# Stepwise replacements in a minibinder against a Methanococcus TPR repeat

An asparagine on one of the target's helices stood out in this site, because both helices of the starting binder reached it. The target was a TPR repeat from Methanococcus, possibly one domain of a larger protein, and the binder was a 66-residue minibinder. All structures and effects on binding came from computation, and none from measurement.

Target sequence: MRDILKKELILLGILISISFAGCVDQNPEEYYSKGILQYDDGNYTESIDLFEKAIQLNPEESKYWLMKGKALYNLERYEEAVDCYNYVINVIEDEYNKDVWAAKADALRHIEGKEVEAEIAEARAK

Starting binder: DEEDEENEEIKARARMLISMLRAEYREYFEEKAEAEGEEKEKIKEIIDKINDAITDLDLILLKLDQ

Folding the sequences together gives this model.
């Protein structure tokens, strides 16, 4: 009885600690700002990790997705970059964001067979 | 004129279809995040088809806006 309750209390404490760690108030703009610093230094993999943390805290912010996509673009991960830009356009519905359309067009021009899609995105960026 | 009215009706239908496709895109994007392996690849294929449909409709809008 006592040993079982002790194990259950230990497991509960672990679960509470995990929940508390996940509930720690974190500022997505701090992760974004650090991500920008890494991006400007050319540390694209590190910048992506930081932008993903910002996205986890606020997935509705277009600039986090845009910068993640640009970091992916610099790593030549063009399809993943387009996925980020499509999230902004189709899910956030920030469809008049010319910077996102321009970035999408740039990435699409590196993907074989996507020339028409790139022209459409370029037209939307204007 | 009559051609302009027809074009505006076509554009309105295209925008409505895009809106419906974006709702589907959002749902499949969320499912993709939870999926693994073969199921995730099937969801990626569906998302690609949705993107293709949106692209075709957007081309119609661009051509009619000249």
């Amino acid at each position: 009885m006592r040993d079982i309750l002790k194990k259950e209390l230990i497991l509960l404490g672990i679960l509470i600690s995990i929940s508390f760690a996940g509930c720690v108030d974190q500022n997505p703009e701090e992760y974004y700002s650090k991500g920008i610093l890494q991006y400007d230094d050319g540390n694209y993999t590190e910048s992506i990790d930081l932008f993903e943390k910002a996205i986890q805290l606020n997935p509705e912010e277009s600039k986090y997705w845009l910068m993640k996509g640009k970091a992916l673009y610099n790593l030549e991960r063009y399809e993943e970059a387009v996925d980020c830009y499509n999230y902004v356009i189709n899910v956030i519905e920030d469809e008049y964001n010319k910077d996102v359309w321009a970035a999408k067009a740039d990435a699409l021009r590196h993907i074989e067979g996507k020339e028409v899609e790139a022209e459409i995105a370029e037209a939307r960026a204007k | 004129d009559e051609e302009d009215e027809e074009n505006e009706e076509i554009k309105a239908r295209a925008r409505m279809l895009i809106s419906m496709l974006r709702a589907e895109y959002r749902e499949y994007f969320e499912e993709k995040a939870e999926a693994e392996g073969e199921e995730k690849e099937k969801i990626k294929e569906i998302i690609d088809k949705i993107n293709d449909a949106i692209t075709d409709l957007d081309l119609i809008l661009l051509k009619l806006d000249q």

That asparagine, target N90, met binder R22 and Y25 from helix 1 and N51 from helix 2. Helix 1 also lay against target W65, Y87 and V91, while helix 2 ran along target E117, I120, A123 and R124. Each step made replacements in the working design, the best binder up to that point, and was compared with it.

## Step 1: R22V

R22V, in helix 1, ranked far worse and was dropped. The arginine had rested against target N90, hydrogen-bonded to it and formed a salt bridge with target E95. With valine, the binder could not be placed reliably. A short, nonpolar side chain presumably lacked both the reach and the charge for these partners.

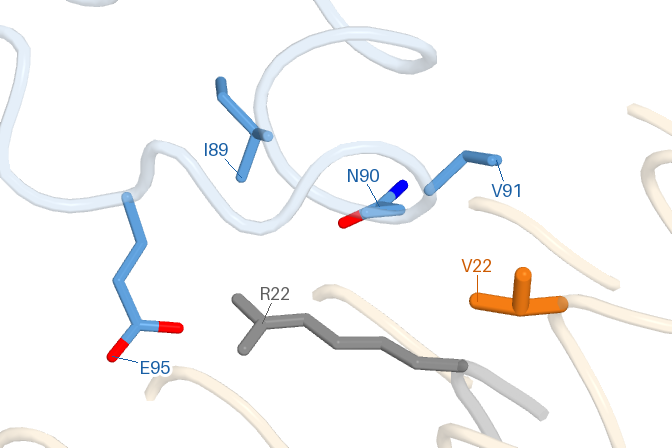
R22V, with the old side chain in gray, the new one in orange, and target I89, N90, V91 and E95 in blue. Each close-up shows one of several predicted models, with close polar atoms joined by dashes; the text follows the consensus of the predictions, so the two can differ.

## Step 2: D65E

Predicted affinity increased with D65E, near the end of helix 2, and it entered the working design. The aspartate had made no lasting contact, whereas glutamate formed a salt bridge with target R124, probably because its extra methylene brought the carboxylate within range. Elsewhere, binder N51 gained a hydrogen bond to target E117, and binder K32 lost its salt bridge with target D83.

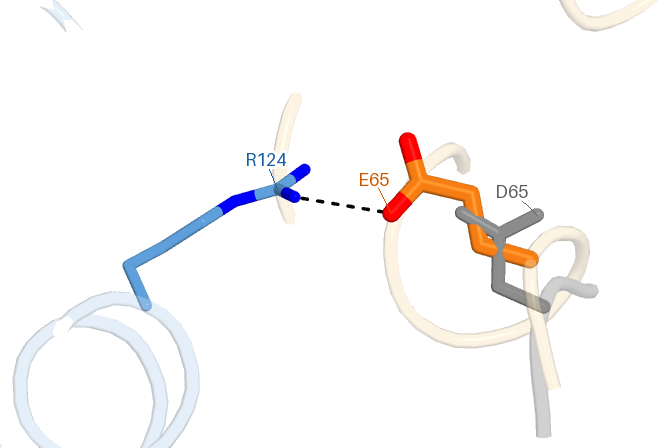
D65E beside target R124.

## Step 3: D58S

D58S, in helix 2, was predicted to diminish binding sharply, so D58 stayed. The aspartate had lain against target I120 and paired with target R124, and the serine variant had no dependable binding geometry. Serine can hydrogen-bond, but it is shorter and neutral, which likely made it a poor partner for the arginine.

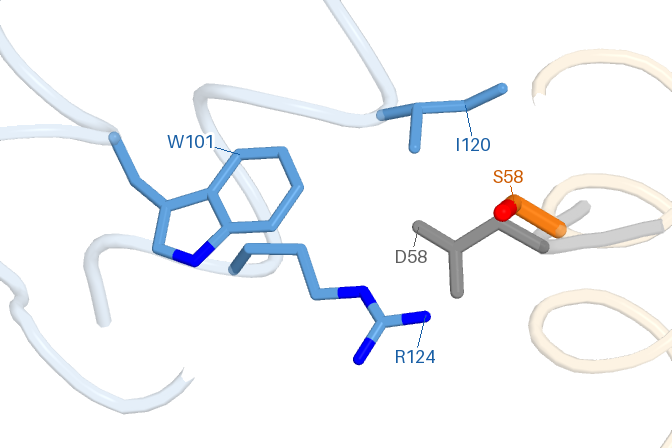
D58S with target W101, I120 and R124.

## Step 4: L17I/E30D/I47V

L17I/E30D/I47V ranked better, and all three replacements were carried forward. Positions 17 and 30 in helix 1 and position 47 in helix 2 had no consistent contact with the target, before or after. However, binder K32 regained its salt bridge with target D83, and binder K44 formed one with target E79. These conservative changes may have adjusted how the helices sat, but no single one could be credited.

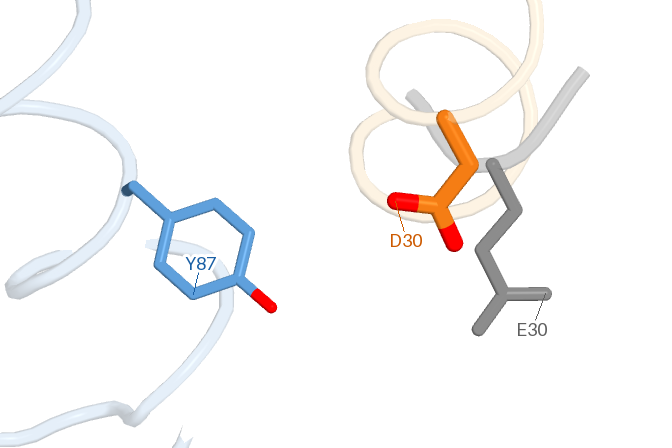
E30D with target Y87.

## Step 5: E65L

With E65L, predicted affinity decreased steeply, and the glutamate was retained. Leucine gave up the salt bridge with target R124 and found no other partner, while binder L62 also stopped resting against that arginine. Together with step 2, this suggested that position 65 needed both a negative charge and enough length to deliver it.

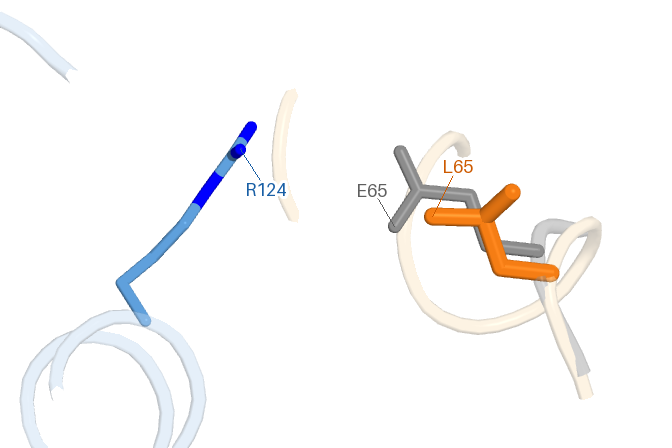
E65L next to target R124.

## Step 6: R26H

R26H, in helix 1, was predicted to boost binding and joined the working design. The arginine had leaned on target V91 and formed a salt bridge with target E60, and histidine kept only the V91 contact. A compact ring might cost less to immobilize than a long, flexible chain, but the contacts alone did not explain the gain.

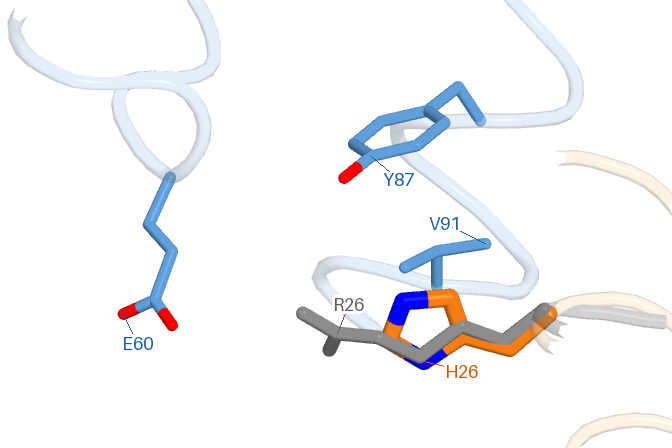
R26H with target E60, Y87 and V91.

## Step 7: K44Y

The helix 2 replacement K44Y ranked far worse and was set aside. Lysine had paired with target E79, while tyrosine made no persistent contact, and binder N51 also lost a hydrogen bond to target N86. The neutral ring could not supply the charge, and its bulk may have disturbed the neighboring interface.

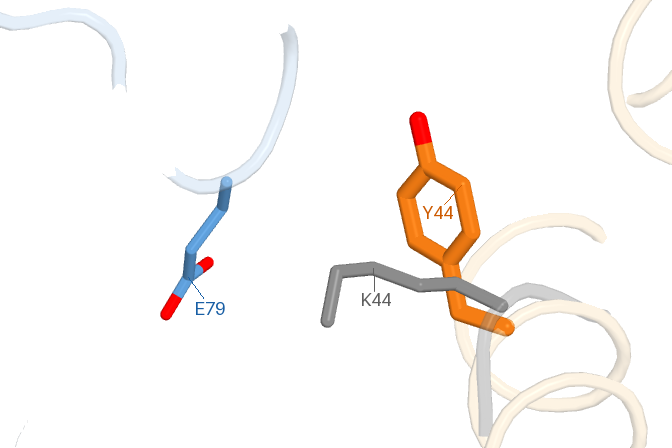
K44Y near target E79.

## Step 8: Y25F

Predicted affinity decreased with Y25F, so helix 1 kept its tyrosine. Both rings sat against target N86, N90 and V91, leaving the loss unexplained by the contacts. The hydroxyl may have suited the polar surroundings of the two asparagines, although no hydrogen bond from it was seen.

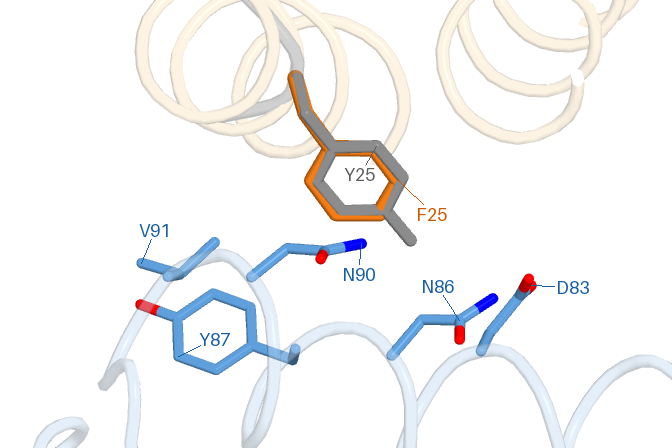
Y25F among target D83, N86, Y87, N90 and V91.

## Step 9: I54S

I54S, in helix 2, ranked far worse and was discarded. The isoleucine had only grazed target N90, yet the serine variant had no convincing position on the target. So light a contact hardly accounted for the result. Isoleucine may instead have supported the packing between the binder's helices, a job for which small, polar serine is poorly suited.

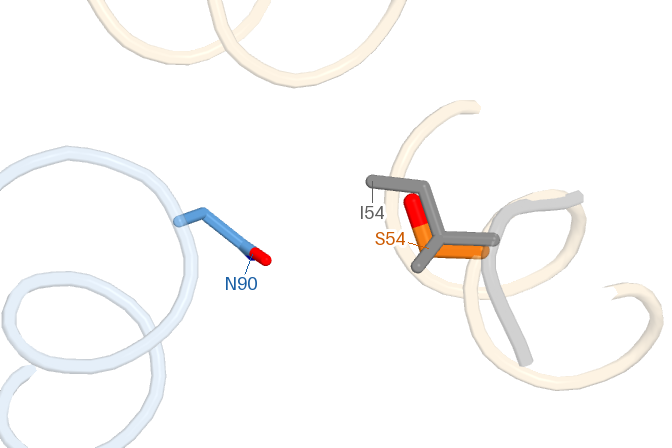
I54S with target N90.

## Step 10: R22D

R22D was predicted to diminish binding severely and was not kept. In the working design, the arginine lay against target N90 and E93, hydrogen-bonded to N90 and paired with E95. The aspartate variant yielded no trustworthy complex, plausibly because it offered a short, negative side chain to a loop that was already acidic.

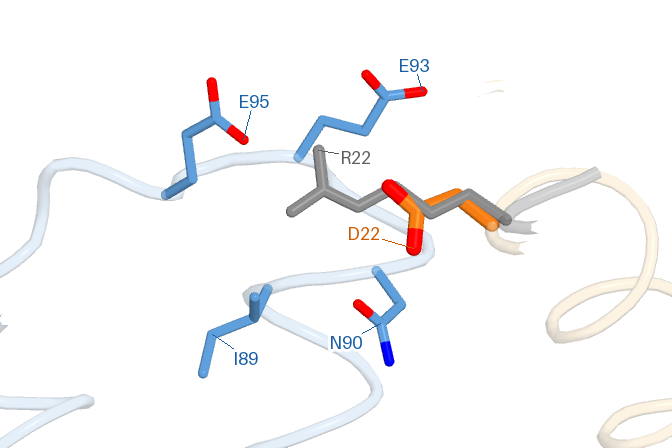
R22D laid onto the earlier design's pose, with target I89, N90, E93 and E95.

## Step 11: R22G/F29M/L62F

A large decrease in predicted affinity followed R22G/F29M/L62F, and the working design stood. Binder R22 had engaged target N90, E93 and E95. Binder F29 had nestled against target W65, D83 and Y87, and binder L62 against target I120, A123 and R124. The variant's placement was uncertain. Losing the arginine might have been enough, given steps 1 and 10, but the three effects could not be separated.

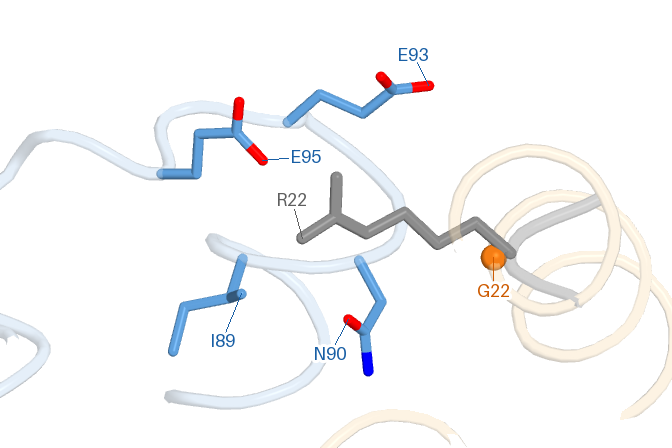
R22G superimposed on the earlier design's pose, with target I89, N90, E93 and E95.

## Step 12: D1S

D1S left predicted affinity essentially unchanged and was not adopted. Neither aspartate nor serine held a contact with the target from the binder's N-terminal loop, so the charge at this end seemed to matter little.

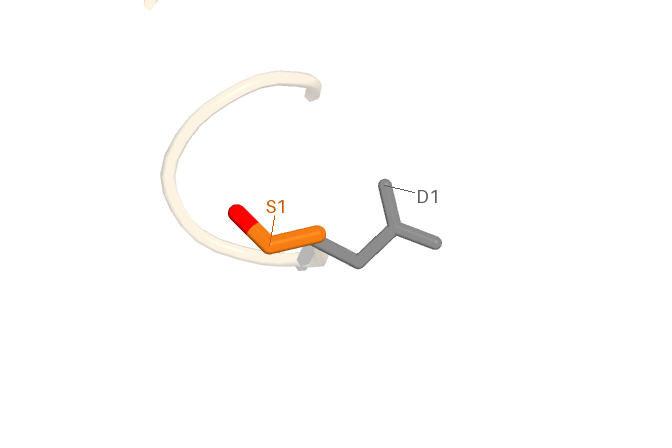
D1S, with no target residue close enough to be drawn.

## Step 13: L62M

L62M ranked far worse, and leucine remained in helix 2. It had fitted against target I120, A123 and R124, whereas methionine touched only R124. Both side chains are hydrophobic, so shape was the likely difference: branched leucine seemed to cover the nonpolar patch in a way that slender, flexible methionine did not.

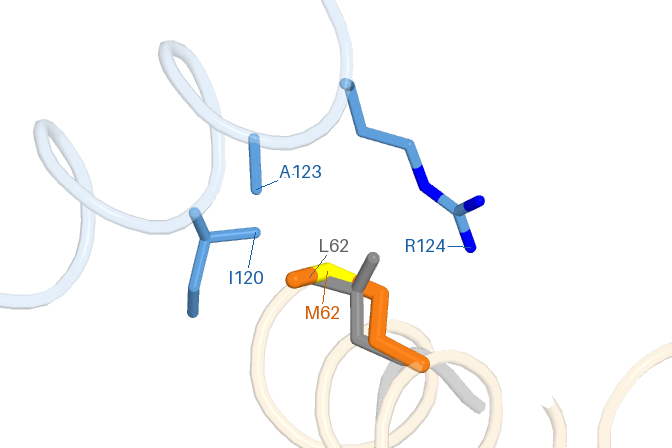
L62M with target I120, A123 and R124.

## Step 14: K44L

K44L was predicted to diminish binding and was left out. The salt bridge with target E79 disappeared, and leucine made no stable contact in its place. Both neutral residues tried here had lost this pairing, which pointed to the value of the positive charge. The penalty was milder than with tyrosine, perhaps because no other contact was lost.

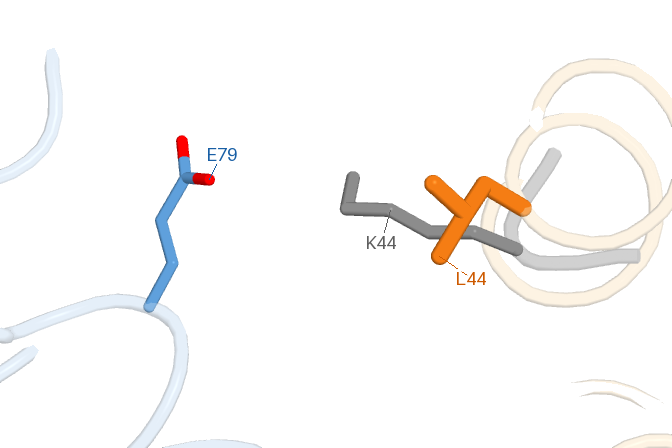
K44L beside target E79.

## Step 15: R22I

Predicted affinity decreased greatly with R22I, so the arginine stayed. It had contacted target N90, E93 and E95, but with isoleucine no binding arrangement could be assigned with confidence. Although larger than valine, isoleucine apparently did no more to replace the hydrogen bond and salt bridge.

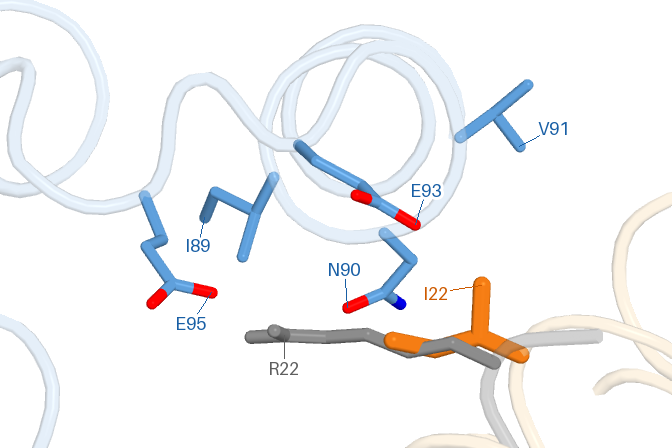
R22I with target I89, N90, V91, E93 and E95.

## Step 16: R22E/F29Y/D58N

R22E/F29Y/D58N ranked far worse and was rejected. It reversed the charge facing target E93 and E95, added a hydroxyl to the ring beside target W65 and Y87, and neutralized a partner of target R124. The resulting complex was unreliable. Either charge change could have been costly, and the effect of tyrosine itself remained unknown.

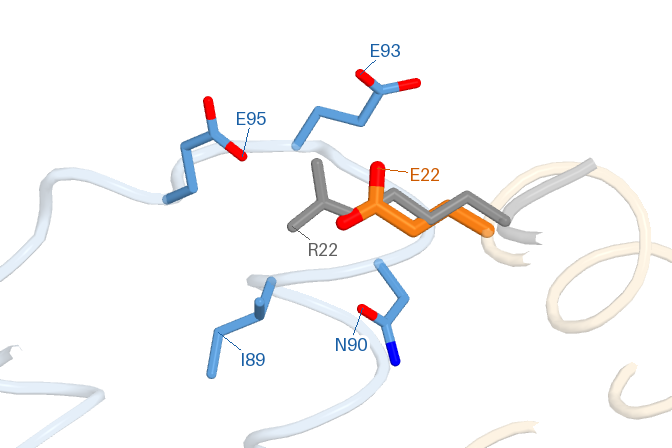
R22E placed on the earlier design's pose, with target I89, N90, E93 and E95.

## Step 17: Y25N/K32R/E65Y

Y25N/K32R/E65Y was predicted to diminish binding heavily, and none of it was kept. Binder Y25 had covered target N86, N90 and V91, while binder K32 and E65 had paired with target D83 and R124, respectively. The variant had no well-defined binding mode. Losing the ring at 25 and the acid at 65 were plausible causes, while K32R, which preserved charge, could not be judged separately.

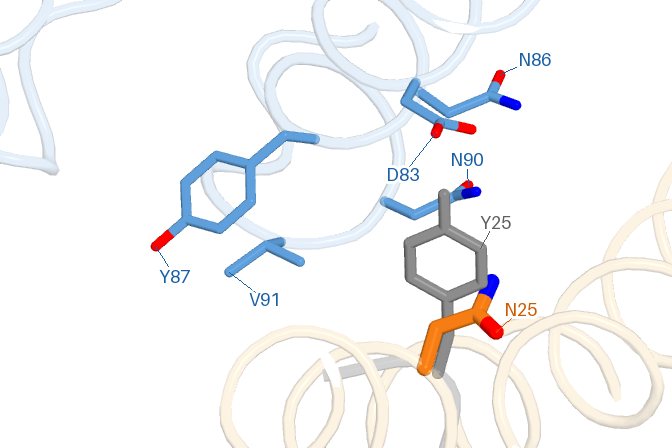
Y25N overlaid on the earlier design's pose, with target D83, N86, Y87, N90 and V91.

## Step 18: D58S

D58S, now made in the updated working design, again ranked far worse and was dropped. The aspartate had still formed its salt bridge with target R124, and serine once more left the binder's position in doubt. The replacements adopted since step 3 had evidently not made this acid dispensable.

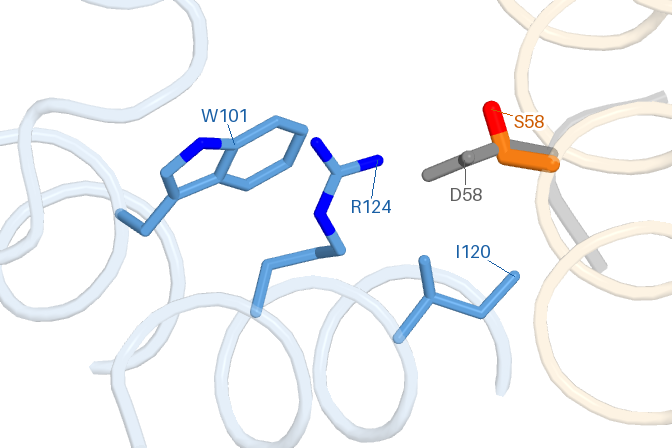
D58S alongside target W101, I120 and R124.

## Step 19: F29N/L61N/L62F

With F29N/L61N/L62F, predicted affinity decreased sharply, and the working design was unchanged. Binder F29 had rested on target W65, D83 and Y87. Binder L61 had merely brushed target R124, and L62 had covered target I120, A123 and R124. No credible complex emerged. Packing may have suffered on both helices, although no one replacement could be blamed.

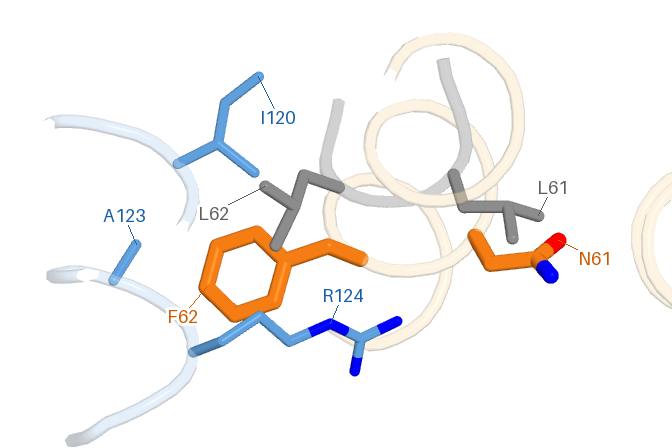
L61N/L62F with target I120, A123 and R124.

## The final design

The best design overall was the one reached in step 6, carrying L17I/R26H/E30D/I47V/D65E. It ranked far better than the start, and its interface was predicted with confidence.

Final binder: DEEDEENEEIKARARMIISMLRAEYHEYFDEKAEAEGEEKEKIKEIVDKINDAITDLDLILLKLEQ

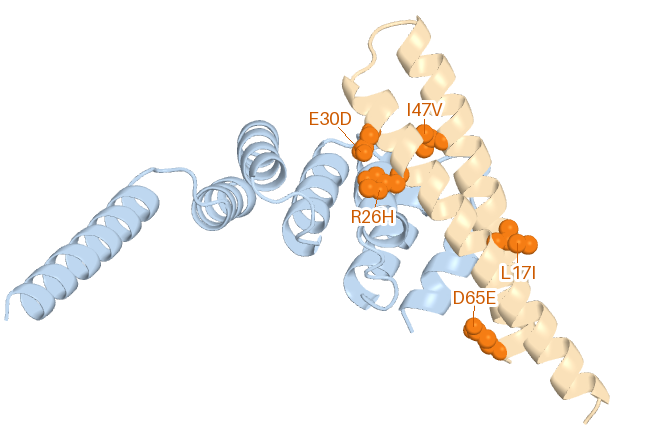
The whole final complex, with the target in pale blue, the binder in pale orange and the side chains that differ from the start as orange spheres.

## What the target wanted from a binder

On helix 1, the predictions favored arginine at 22, long and positive enough to hydrogen-bond to target N90 and pair with target E95. They preferred tyrosine to phenylalanine at 25, against target N86, N90 and V91, and histidine to arginine at 26, against V91. Binder F29 supplied a ring for target W65 and Y87, and binder K32 a charge for target D83, though neither was varied alone.

On helix 2, they favored lysine at 44 opposite target E79, and aspartate at 58 and glutamate at 65 around target R124. Leucine at 62 suited the patch at target I120 and A123, and isoleucine at 54 mattered despite little contact. Binder N51 hydrogen-bonded to target N86 and E117, while binder T55 and L59 lay against target E117 and I120, respectively. These went untested, as did binder D52, which remained close to the like charge of target E117.

The predictions argued against nonpolar or acidic residues at 22, neutral ones at 44, 58 or 65, and a small polar one at 54. Even the conservative Y25F and L62M were disfavored, suggesting that this surface called for side chains matched in shape and polarity as well as in charge and reach.